Engineer: The target is a cupin domain-containing protein from Gammaproteobacteria, annotated as an (S)-ureidoglycine aminohydrolase, and the binder is a nanobody.

Target sequence: MPVTIDKVVAFSHHPLAPTASEPPPERRFEGTPKQGTANYFTDSTRQLDAGFWESEPGKWHAVSERNEFCYILEGHVRIADEQGNSKDFRKGDAFMIPYGFKGTWQILEFTKKYYVIFVPESR

Starting nanobody: QVQLVESGGGLVQPGGSLRLSCAASRSFTTTQRVGWYRQAPGKERESVASHIGGDRTKYADSVKGRFTISRDNAKNTVYLQMNSLKPEDTAVYYCTTYDRVTDLKSWGQGTQVTVSS

The two are predicted to dock like this:
């Protein structure tokens, strides 16, 4: 059976209400940011997920167990490693958080992003 | 996140069988992977069995052919059927979830399995 246009997922045409969340208390350094996630696509092998994420300002520790592509729609993100070296990302920036990265996410202004997340079957 | 409660552990002779159960406080989502880890005394936790996608399953080499993971979505429960048990299967068995999108893990309290003659 061919995959036709009705299987093409447009994030903007039928917006999902984000599901609310916040970083676990044990990971938080600053604030209790309210976050939202709307997952628009999961592939048939359940290894690839894509969608929308948003967050209020805050700072938390993360150990990445996946590869994550991020495209910043709005806001300001600072990613720092455990040595304190950092990179800043703003509207129009794209970046990858590779599997195994340890460090911090800091949201400096209310931020919106698209993501694509890959978690291999072997994990 | 989700609360997980294991049951079904105990003492069994080599060659015997046990069925572990894991009751979840809410339905598993499509972004979650669900499985079992174990930890023997003095060793690191290791993955035993998991549902990894589209009802596909993965097993540690040491348990293939002897253990079977299954689930009952109506009861929010995951099972581990353990057959042909060996002394080296002695460990605390943990039910776990991992959400691919939130990167969050949940663990149960564990249930002891002891295989001894």
């Amino acid at each position: 059976m061919p995959v036709t246009i009705d299987k093409v997922v447009a994030f903007s045409h039928h917006p999902l209400a984000p599901t609310a969340s916040e970083p676990p208390p044990e990971r938080r350094f600053e604030g209790t940011p309210k976050q939202g996630t709307a997952n628009y696509f999961t592939d048939s092998t359940r290894q690839l997920d894509a969608g929308f994420w948003e967050s209020e300002p805050g700072k938390w520790h993360a150990v990445s167990e996946r590869n994550e592509f991020c495209y910043i729609l709005e806001g300001h993100v600072r990613i720092a490693d455990e040595q304190g070296n950092s990179k800043d990302f703003r509207k129009g920036d794209a970046f990858m958080i590779p599997y195994g990265f340890k460090g911090t996410w800091q949201i400096l202004e209310f931020t919106k992003k698209y993501y694509v997340i890959f978690v291999p079957e072997s994990r | 996140q989700v609360q997980l409660v294991e049951s079904g552990g105990g003492l069994v002779q080599p060659g015997g069988s046990l069925r572990l159960s894991c009751a979840a406080s809410r339905s598993f989502t499509t972004t979650q992977r669900v499985g079992w880890y174990r930890q023997a005394p003095g060793k690191e936790r290791e993955s035993v069995a998991s549902h990894i996608g589209g009802d596909r399953t993965k097993y540690a080499d040491s348990v293939k052919g002897r253990f079977t993971i299954s689930r009952d979505n109506a009861k929010n429960t995951v099972y581990l059927q353990m057959n042909s048990l060996k002394p080296e299967d002695t460990a605390v068995y943990y039910c776990t979830t991992y959400d691919r999108v939130t990167d969050l893990k949940s663990w149960g309290q564990g249930t002891q399995v002891t295989v001894s003659s």

Where is the site?

Analyst: It spans the target's strand residues, including N39, D49, Y115 and I117, and loops carrying R46, E65, R66 and V119 to R123. Numbering is sequential along each chain, without an antibody scheme. Every structure and binding outcome here comes from computation, not experiment.

Engineer: The starting design is the current lead. What happens with V101->G and D103->E in CDR3?

Analyst: The predicted effect is strongly negative. In the lead, V101 rests against target D49 and Y115, and D103 forms a salt bridge with target R66. Glycine removes a side chain and loosens the backbone, while glutamate lengthens the acid. The variant has no reliable pose, so its contacts cannot show which matters.

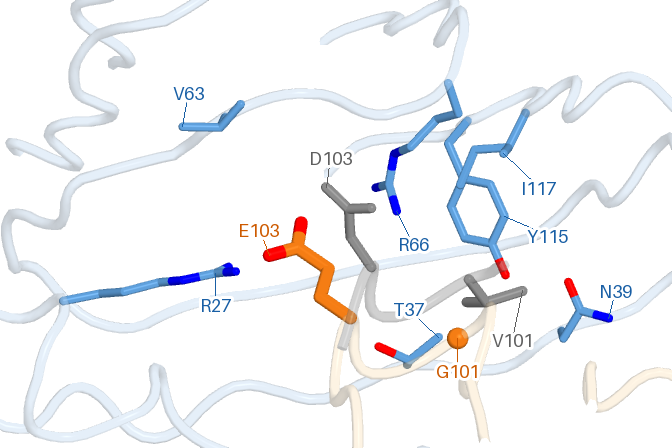
V101->G and D103->E, laid onto the earlier pose near target R66 and Y115, with old side chains gray, new ones orange and target residues blue. Each close-up shows one of several predicted models, with close polar atoms joined by dashes; a bond that most other predictions lack is treated as absent in the text.

Engineer: What about K58->V in CDR2 with V101->L in CDR3?

Analyst: This variant outperforms in silico and becomes the current lead. Position 58 shifts from target S122 to E121. L101 keeps the contact with target D49 and the backbone hydrogen bond to R66, but trades Y115 for N39. Binder D103 gains a hydrogen bond to the target's E65 backbone, while binder R100 loses one to the R46 backbone and sits near that residue's like charge. Leucine's longer reach may help, though neither mutation is isolated.

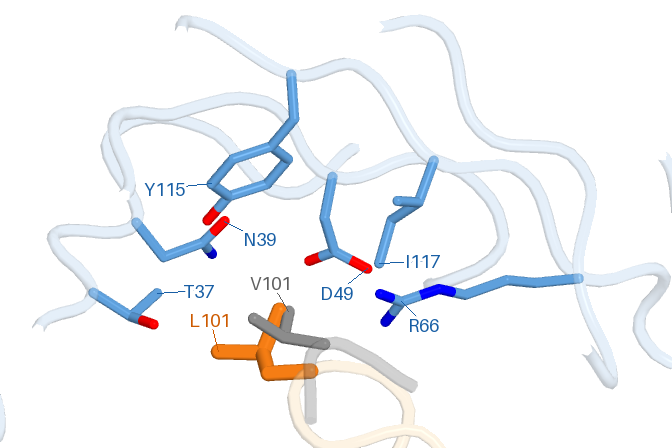
V101->L beside target N39, D49, R66 and Y115.

Engineer: How do R56->T in CDR2 and R100->D in CDR3 fare?

Analyst: They bring a large predicted loss, with no dependable pose. The lead's R56 pairs with target E121, and its R100 with target D49. Threonine cannot form a salt bridge, and aspartate would put an acid where an acid already waits, so lost charge pairing is a plausible cause.

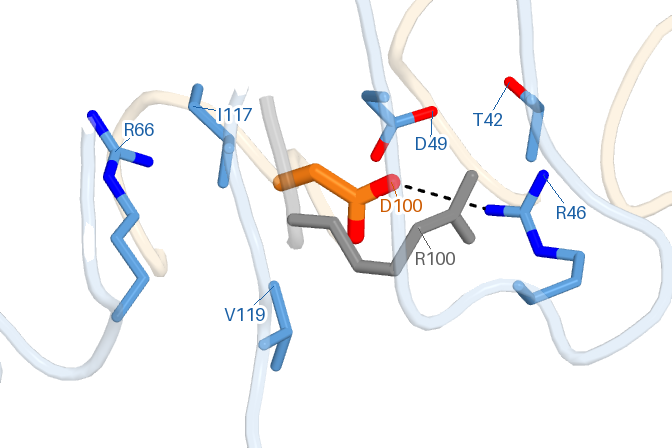
R100->D near target R46, D49 and V119.

Engineer: And L101->E with D103->A, both in CDR3?

Analyst: The pair is predicted to diminish binding sharply. L101 lies against target D49, which would probably repel glutamate. Alanine cannot reproduce D103's salt bridge to target R66 or its side-chain hydrogen bonding. These are inferences from the lead, since the variant's placement is uncertain.

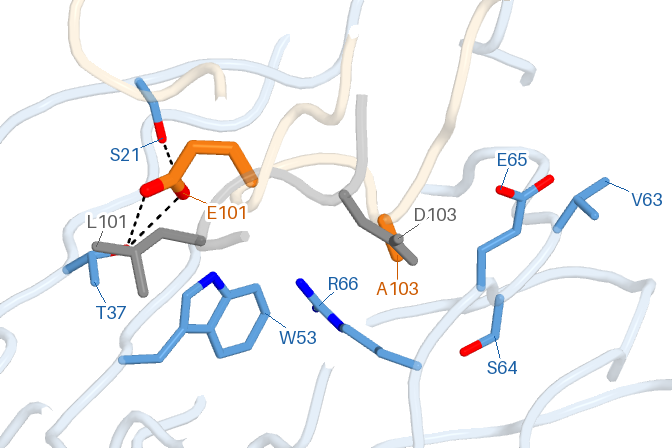
L101->E and D103->A near target S64, E65 and R66.

Engineer: What comes of R56->K in CDR2 and D103->H in CDR3?

Analyst: The variant underperforms badly in silico and finds no convincing pose. Lysine keeps the charge that R56 offers target E121, though with a different tip. Histidine is bulkier than D103 and lacks the negative charge that suits target R66. That looks the more disruptive change, but the two cannot be separated.

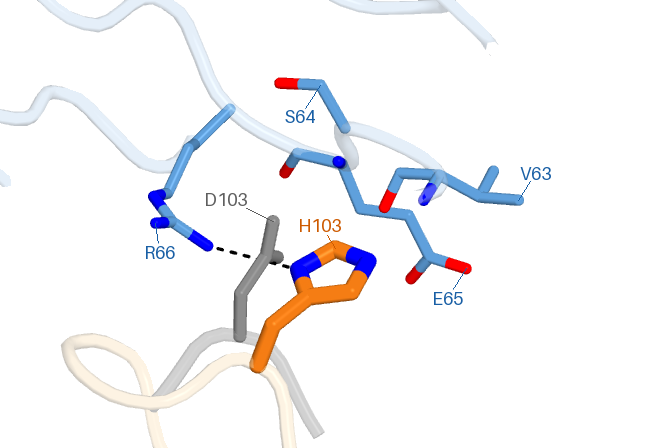
D103->H beside target S64, E65 and R66.

Engineer: What do Y98->E and T102->P do in CDR3?

Analyst: Their predicted effect is severely negative. The lead's Y98 lies against target E65 and V119, so glutamate would replace an aromatic surface with a charge beside another acid. T102 only grazes target R66, but proline could distort the loop between L101 and D103. No trustworthy pose is available to check either idea.

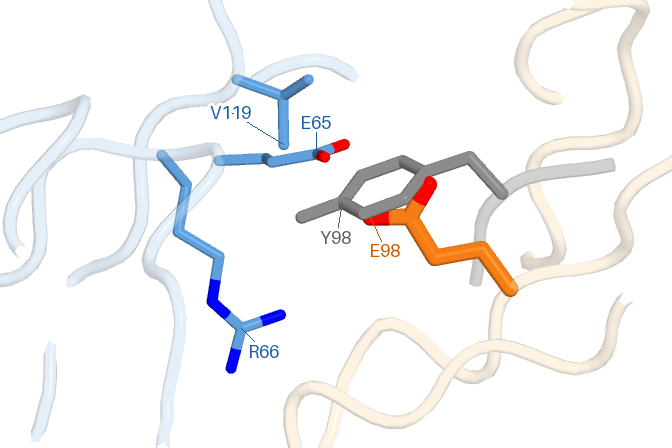
Y98->E near target E65, R66 and V119.

Engineer: How about G53->S in CDR2 and K105->R in CDR3?

Analyst: Together they give a predicted gain, and this variant becomes the current lead. G53 scarcely reaches target R46, whereas serine settles against it. K105, paired with target E65 in the starting design, only brushes it in the previous lead; arginine packs against it and restores the salt bridge. Its broad charged tip suits a carboxylate, though either mutation could supply the gain.

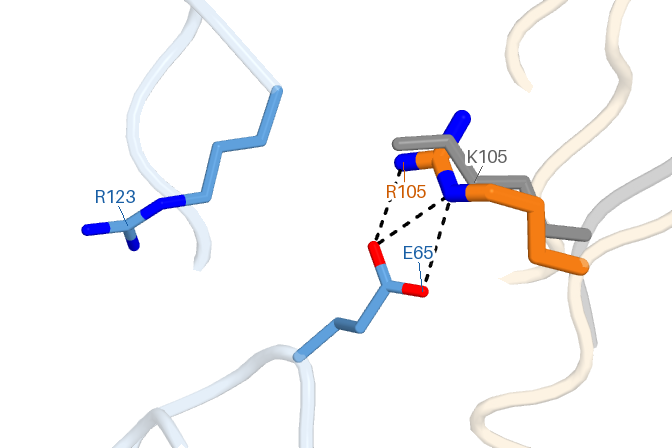
K105->R with target E65 and R123.

Engineer: What follows from T31->Y in CDR1 and L104->Y in CDR3?

Analyst: The predicted effect is about neutral, so the current lead stays. T31 has no consistent target contact, while Y31 reaches target N39. Y104 lies against target P24 and R27, as leucine does. There seems to be room for both rings, but the added contact brings no evident net benefit.

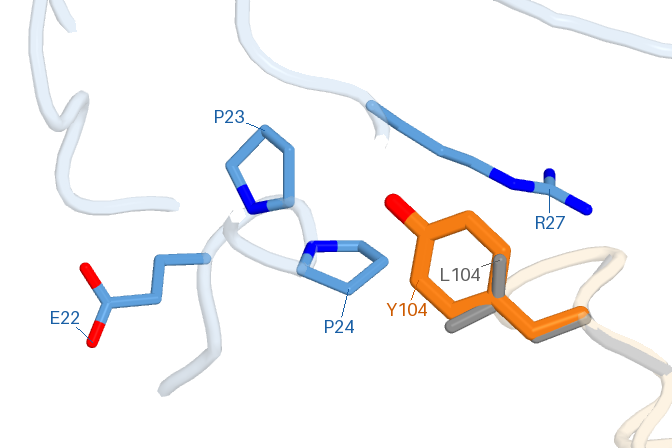
L104->Y beside target P24 and R27.

Engineer: And the CDR3 pair L101->M and D103->E?

Analyst: It underperforms by a wide margin in silico. Methionine keeps leucine's contacts and adds target Y115 and I117. E103 retains the links to target E65 and R66 but leaves S64. Binder L104 loses target R27, and the binder's framework S47 loses its hydrogen bond to the target's S122 backbone. The longer side chains may shift the fit, although these changes hardly explain so large a drop.

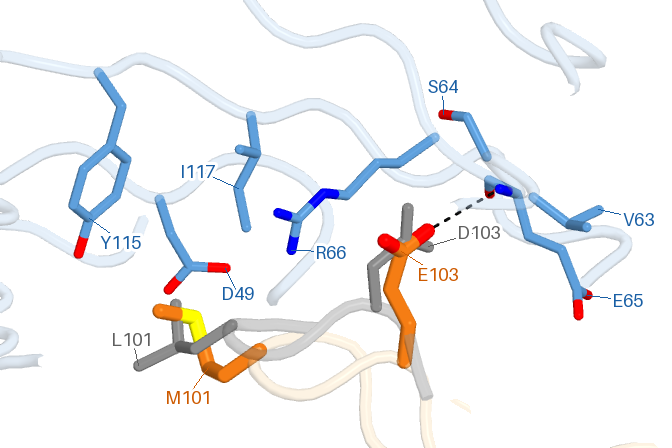
L101->M and D103->E among target D49, E65, R66, Y115 and I117.

Engineer: What happens with R33->I in CDR1 and L101->Q in CDR3?

Analyst: A large predicted loss follows. R33 hydrogen-bonds to the target backbone at R46, V119, P120 and R123; isoleucine's side chain cannot, and merely skims V119. Binder S47 also loses its bond. Q101 adds hydrogen bonds to target N39 and D49, and binder S53 and Y98 gain bonds to the target backbone. These apparently fail to replace the arginine's network, though glutamine may carry its own cost.

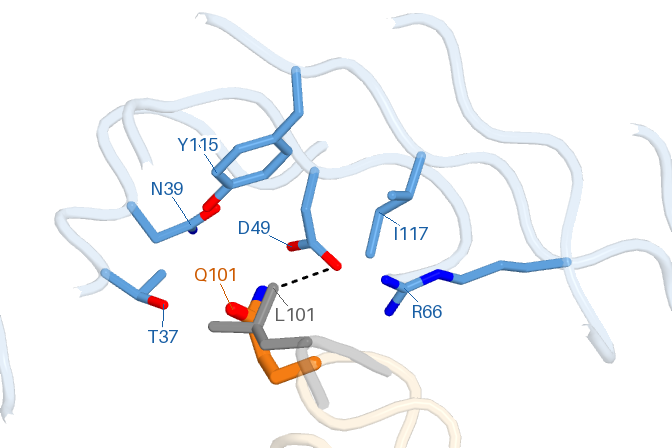
L101->Q beside target N39, D49 and R66.

Engineer: What about T30->S in CDR1 with D103->E in CDR3?

Analyst: This variant is predicted to diminish binding greatly. Position 30 makes only glancing contact with target R46 either way. E103 again keeps the salt bridge to target R66 but leaves S64, while binder S47, L104 and R105 lose contacts with target S122, R27 and E65, respectively. Every variant with E103 so far fares poorly, suggesting that length matters alongside charge, though the mutation never appears alone.

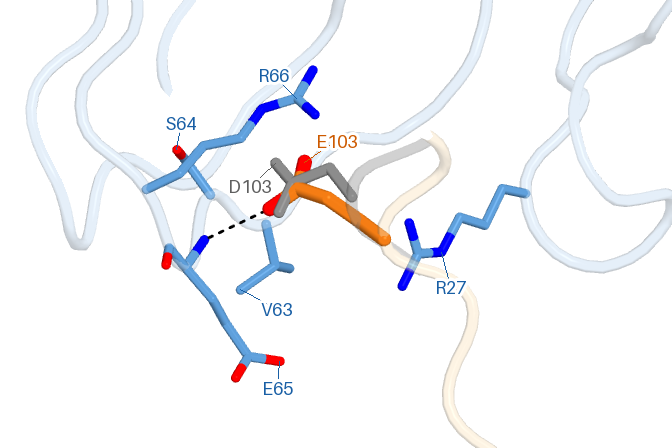
D103->E near target S64, E65 and R66.

Engineer: How do I52->R in CDR2 and L101->P in CDR3 turn out?

Analyst: They underperform heavily in silico, leaving no credible pose. I52 rests on target E121, which might welcome arginine, but binder R56 already pairs with it. Proline removes the backbone NH at 101 and constrains the loop, which could disrupt the lead's backbone hydrogen bond to target R66.

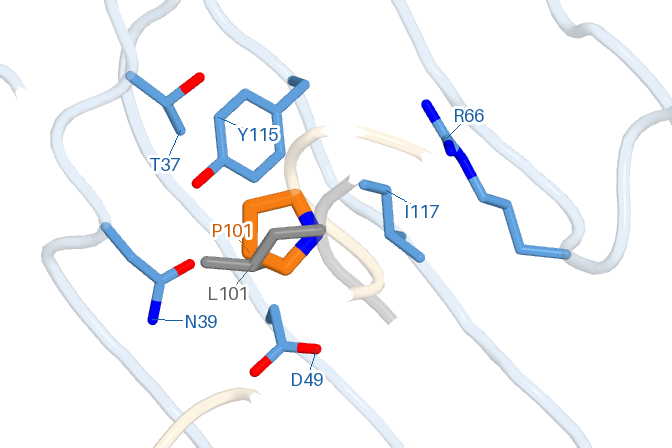
L101->P near target N39, D49 and R66.

Engineer: And R56->N in CDR2 with R100->Y in CDR3?

Analyst: The predicted loss is large, and the pose is unresolved. Both replacements are neutral, so the lead's salt bridges from R56 to target E121 and from R100 to target D49 cannot survive. Tyrosine would remove the like-charge encounter with target R46, but any such relief appears insufficient.

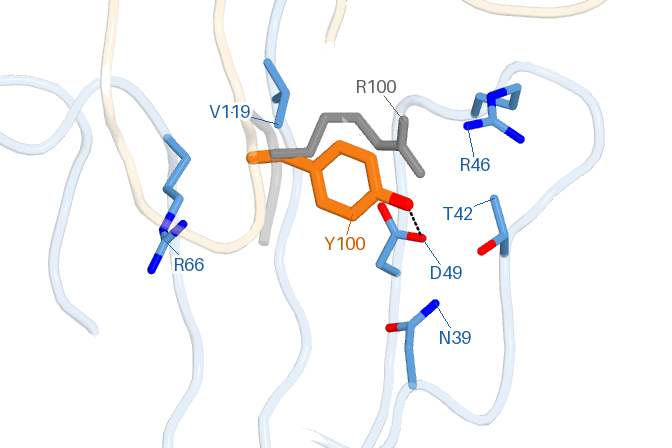
R100->Y near target R46, D49 and V119.

Engineer: What is the effect of R33->Q in CDR1 and R100->Q in CDR3?

Analyst: It is strongly negative in the predictions. Q33 loses the arginine's hydrogen bonds and only grazes target R46 and V119. Q100 hydrogen-bonds to target D49 and the R46 backbone, but gives up the salt bridge, the packing on V119 and the backbone bond to R66. Binder T30 and S53 gain hydrogen bonds, while S47 and I52 lose contacts. Polarity alone seems a poor substitute for arginine's reach and charge.

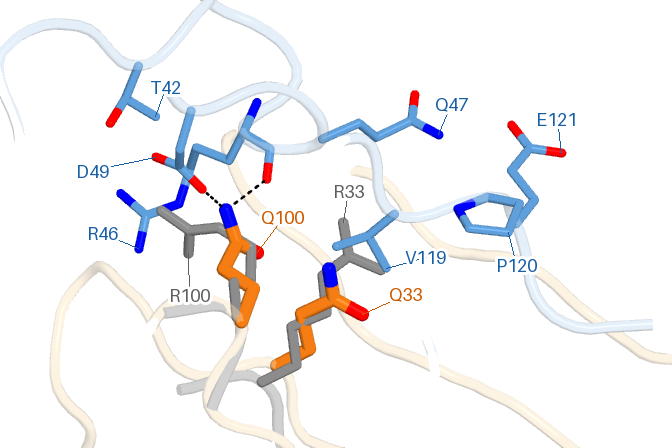
R33->Q and R100->Q around target R46, D49, V119 and P120.

Engineer: How about D103->K and L104->F in CDR3?

Analyst: They are predicted to diminish binding steeply. K103 replaces a salt bridge with a positive charge near target R66 and K113, so repulsion probably contributes. F104 keeps target P24 but loses R27, and binder L101 loses its backbone bond to target R66.

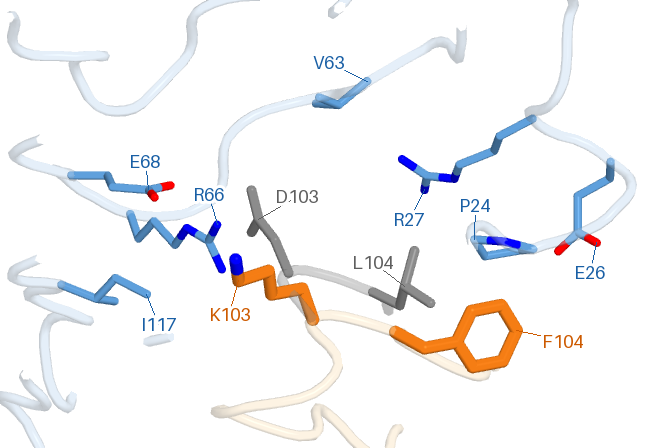
D103->K and L104->F near target P24, R27 and R66.

Engineer: What comes of S53->L in CDR2 and R105->G in CDR3?

Analyst: The result is a large predicted loss, without a well-defined pose. Leucine may be too bulky where the lead's S53 meets target R46, and glycine removes R105's packing and salt bridge with target E65. Either could be responsible.

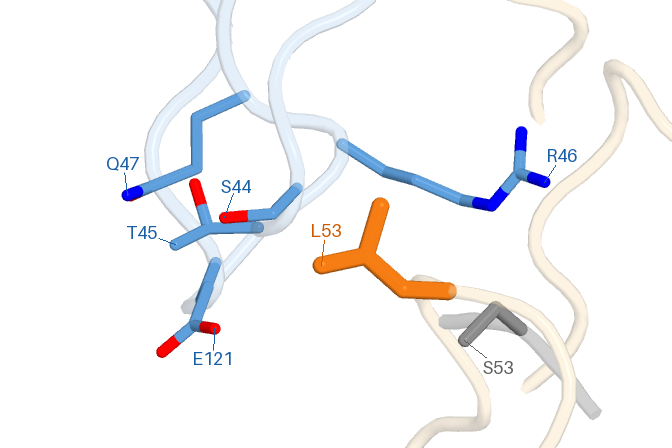
S53->L, laid onto the earlier pose near target T45, R46 and Q47.

Engineer: And L101->V with L104->Y in CDR3?

Analyst: This variant underperforms in silico, clearly though not drastically. V101 keeps the backbone bond to target R66 but loses leucine's packing on N39 and D49. Y104 touches target P24 without R27, and binder S47 and D103 lose target S122 and S64, respectively. Since Y104 appears in a neutral variant earlier, the shorter valine is the likelier cause, though that is unproven.

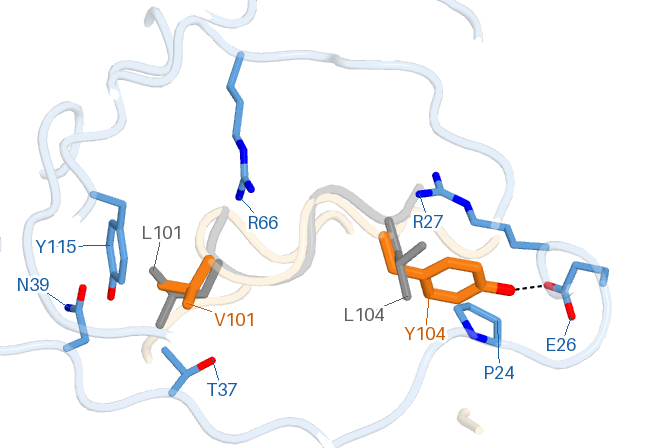
L101->V and L104->Y near target P24, R27, N39 and R66.

Engineer: Which design is best overall?

Analyst: The current lead, carrying G53->S, K58->V, V101->L and K105->R. It outperforms the starting design in silico, with a moderately confident predicted interface.

Final sequence: QVQLVESGGGLVQPGGSLRLSCAASRSFTTTQRVGWYRQAPGKERESVASHISGDRTVYADSVKGRFTISRDNAKNTVYLQMNSLKPEDTAVYYCTTYDRLTDLRSWGQGTQVTVSS

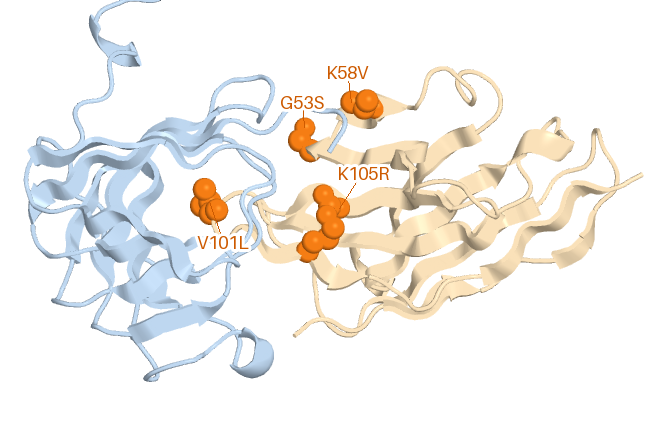
The final complex, with the target pale blue, the binder pale orange and side chains that differ from the start as orange spheres.

Engineer: What does this target want from a binder?

Analyst: The predictions favor arginines that meet its backbone and acids: binder R33 at the target backbone around R46 and V119 to R123, R56 at target E121, R100 at target D49, and R105 at target E65. They also favor a short acid, binder D103, against target R66.

Around those, the preferred packing comes from leucine at binder 101, against target N39 and D49, and a small serine at 53, against target R46. Binder I52 and V58 cover target E121, Y98 meets target E65 and V119, and L104 meets target P24 and R27.

The predictions discourage removing those arginines, lengthening or reversing the acid at 103, placing acids beside target D49 or E65, and putting glycine or proline into this stretch of CDR3. Because the mutations come in pairs, each preference remains an inference, and extra contacts alone do not ensure a predicted gain.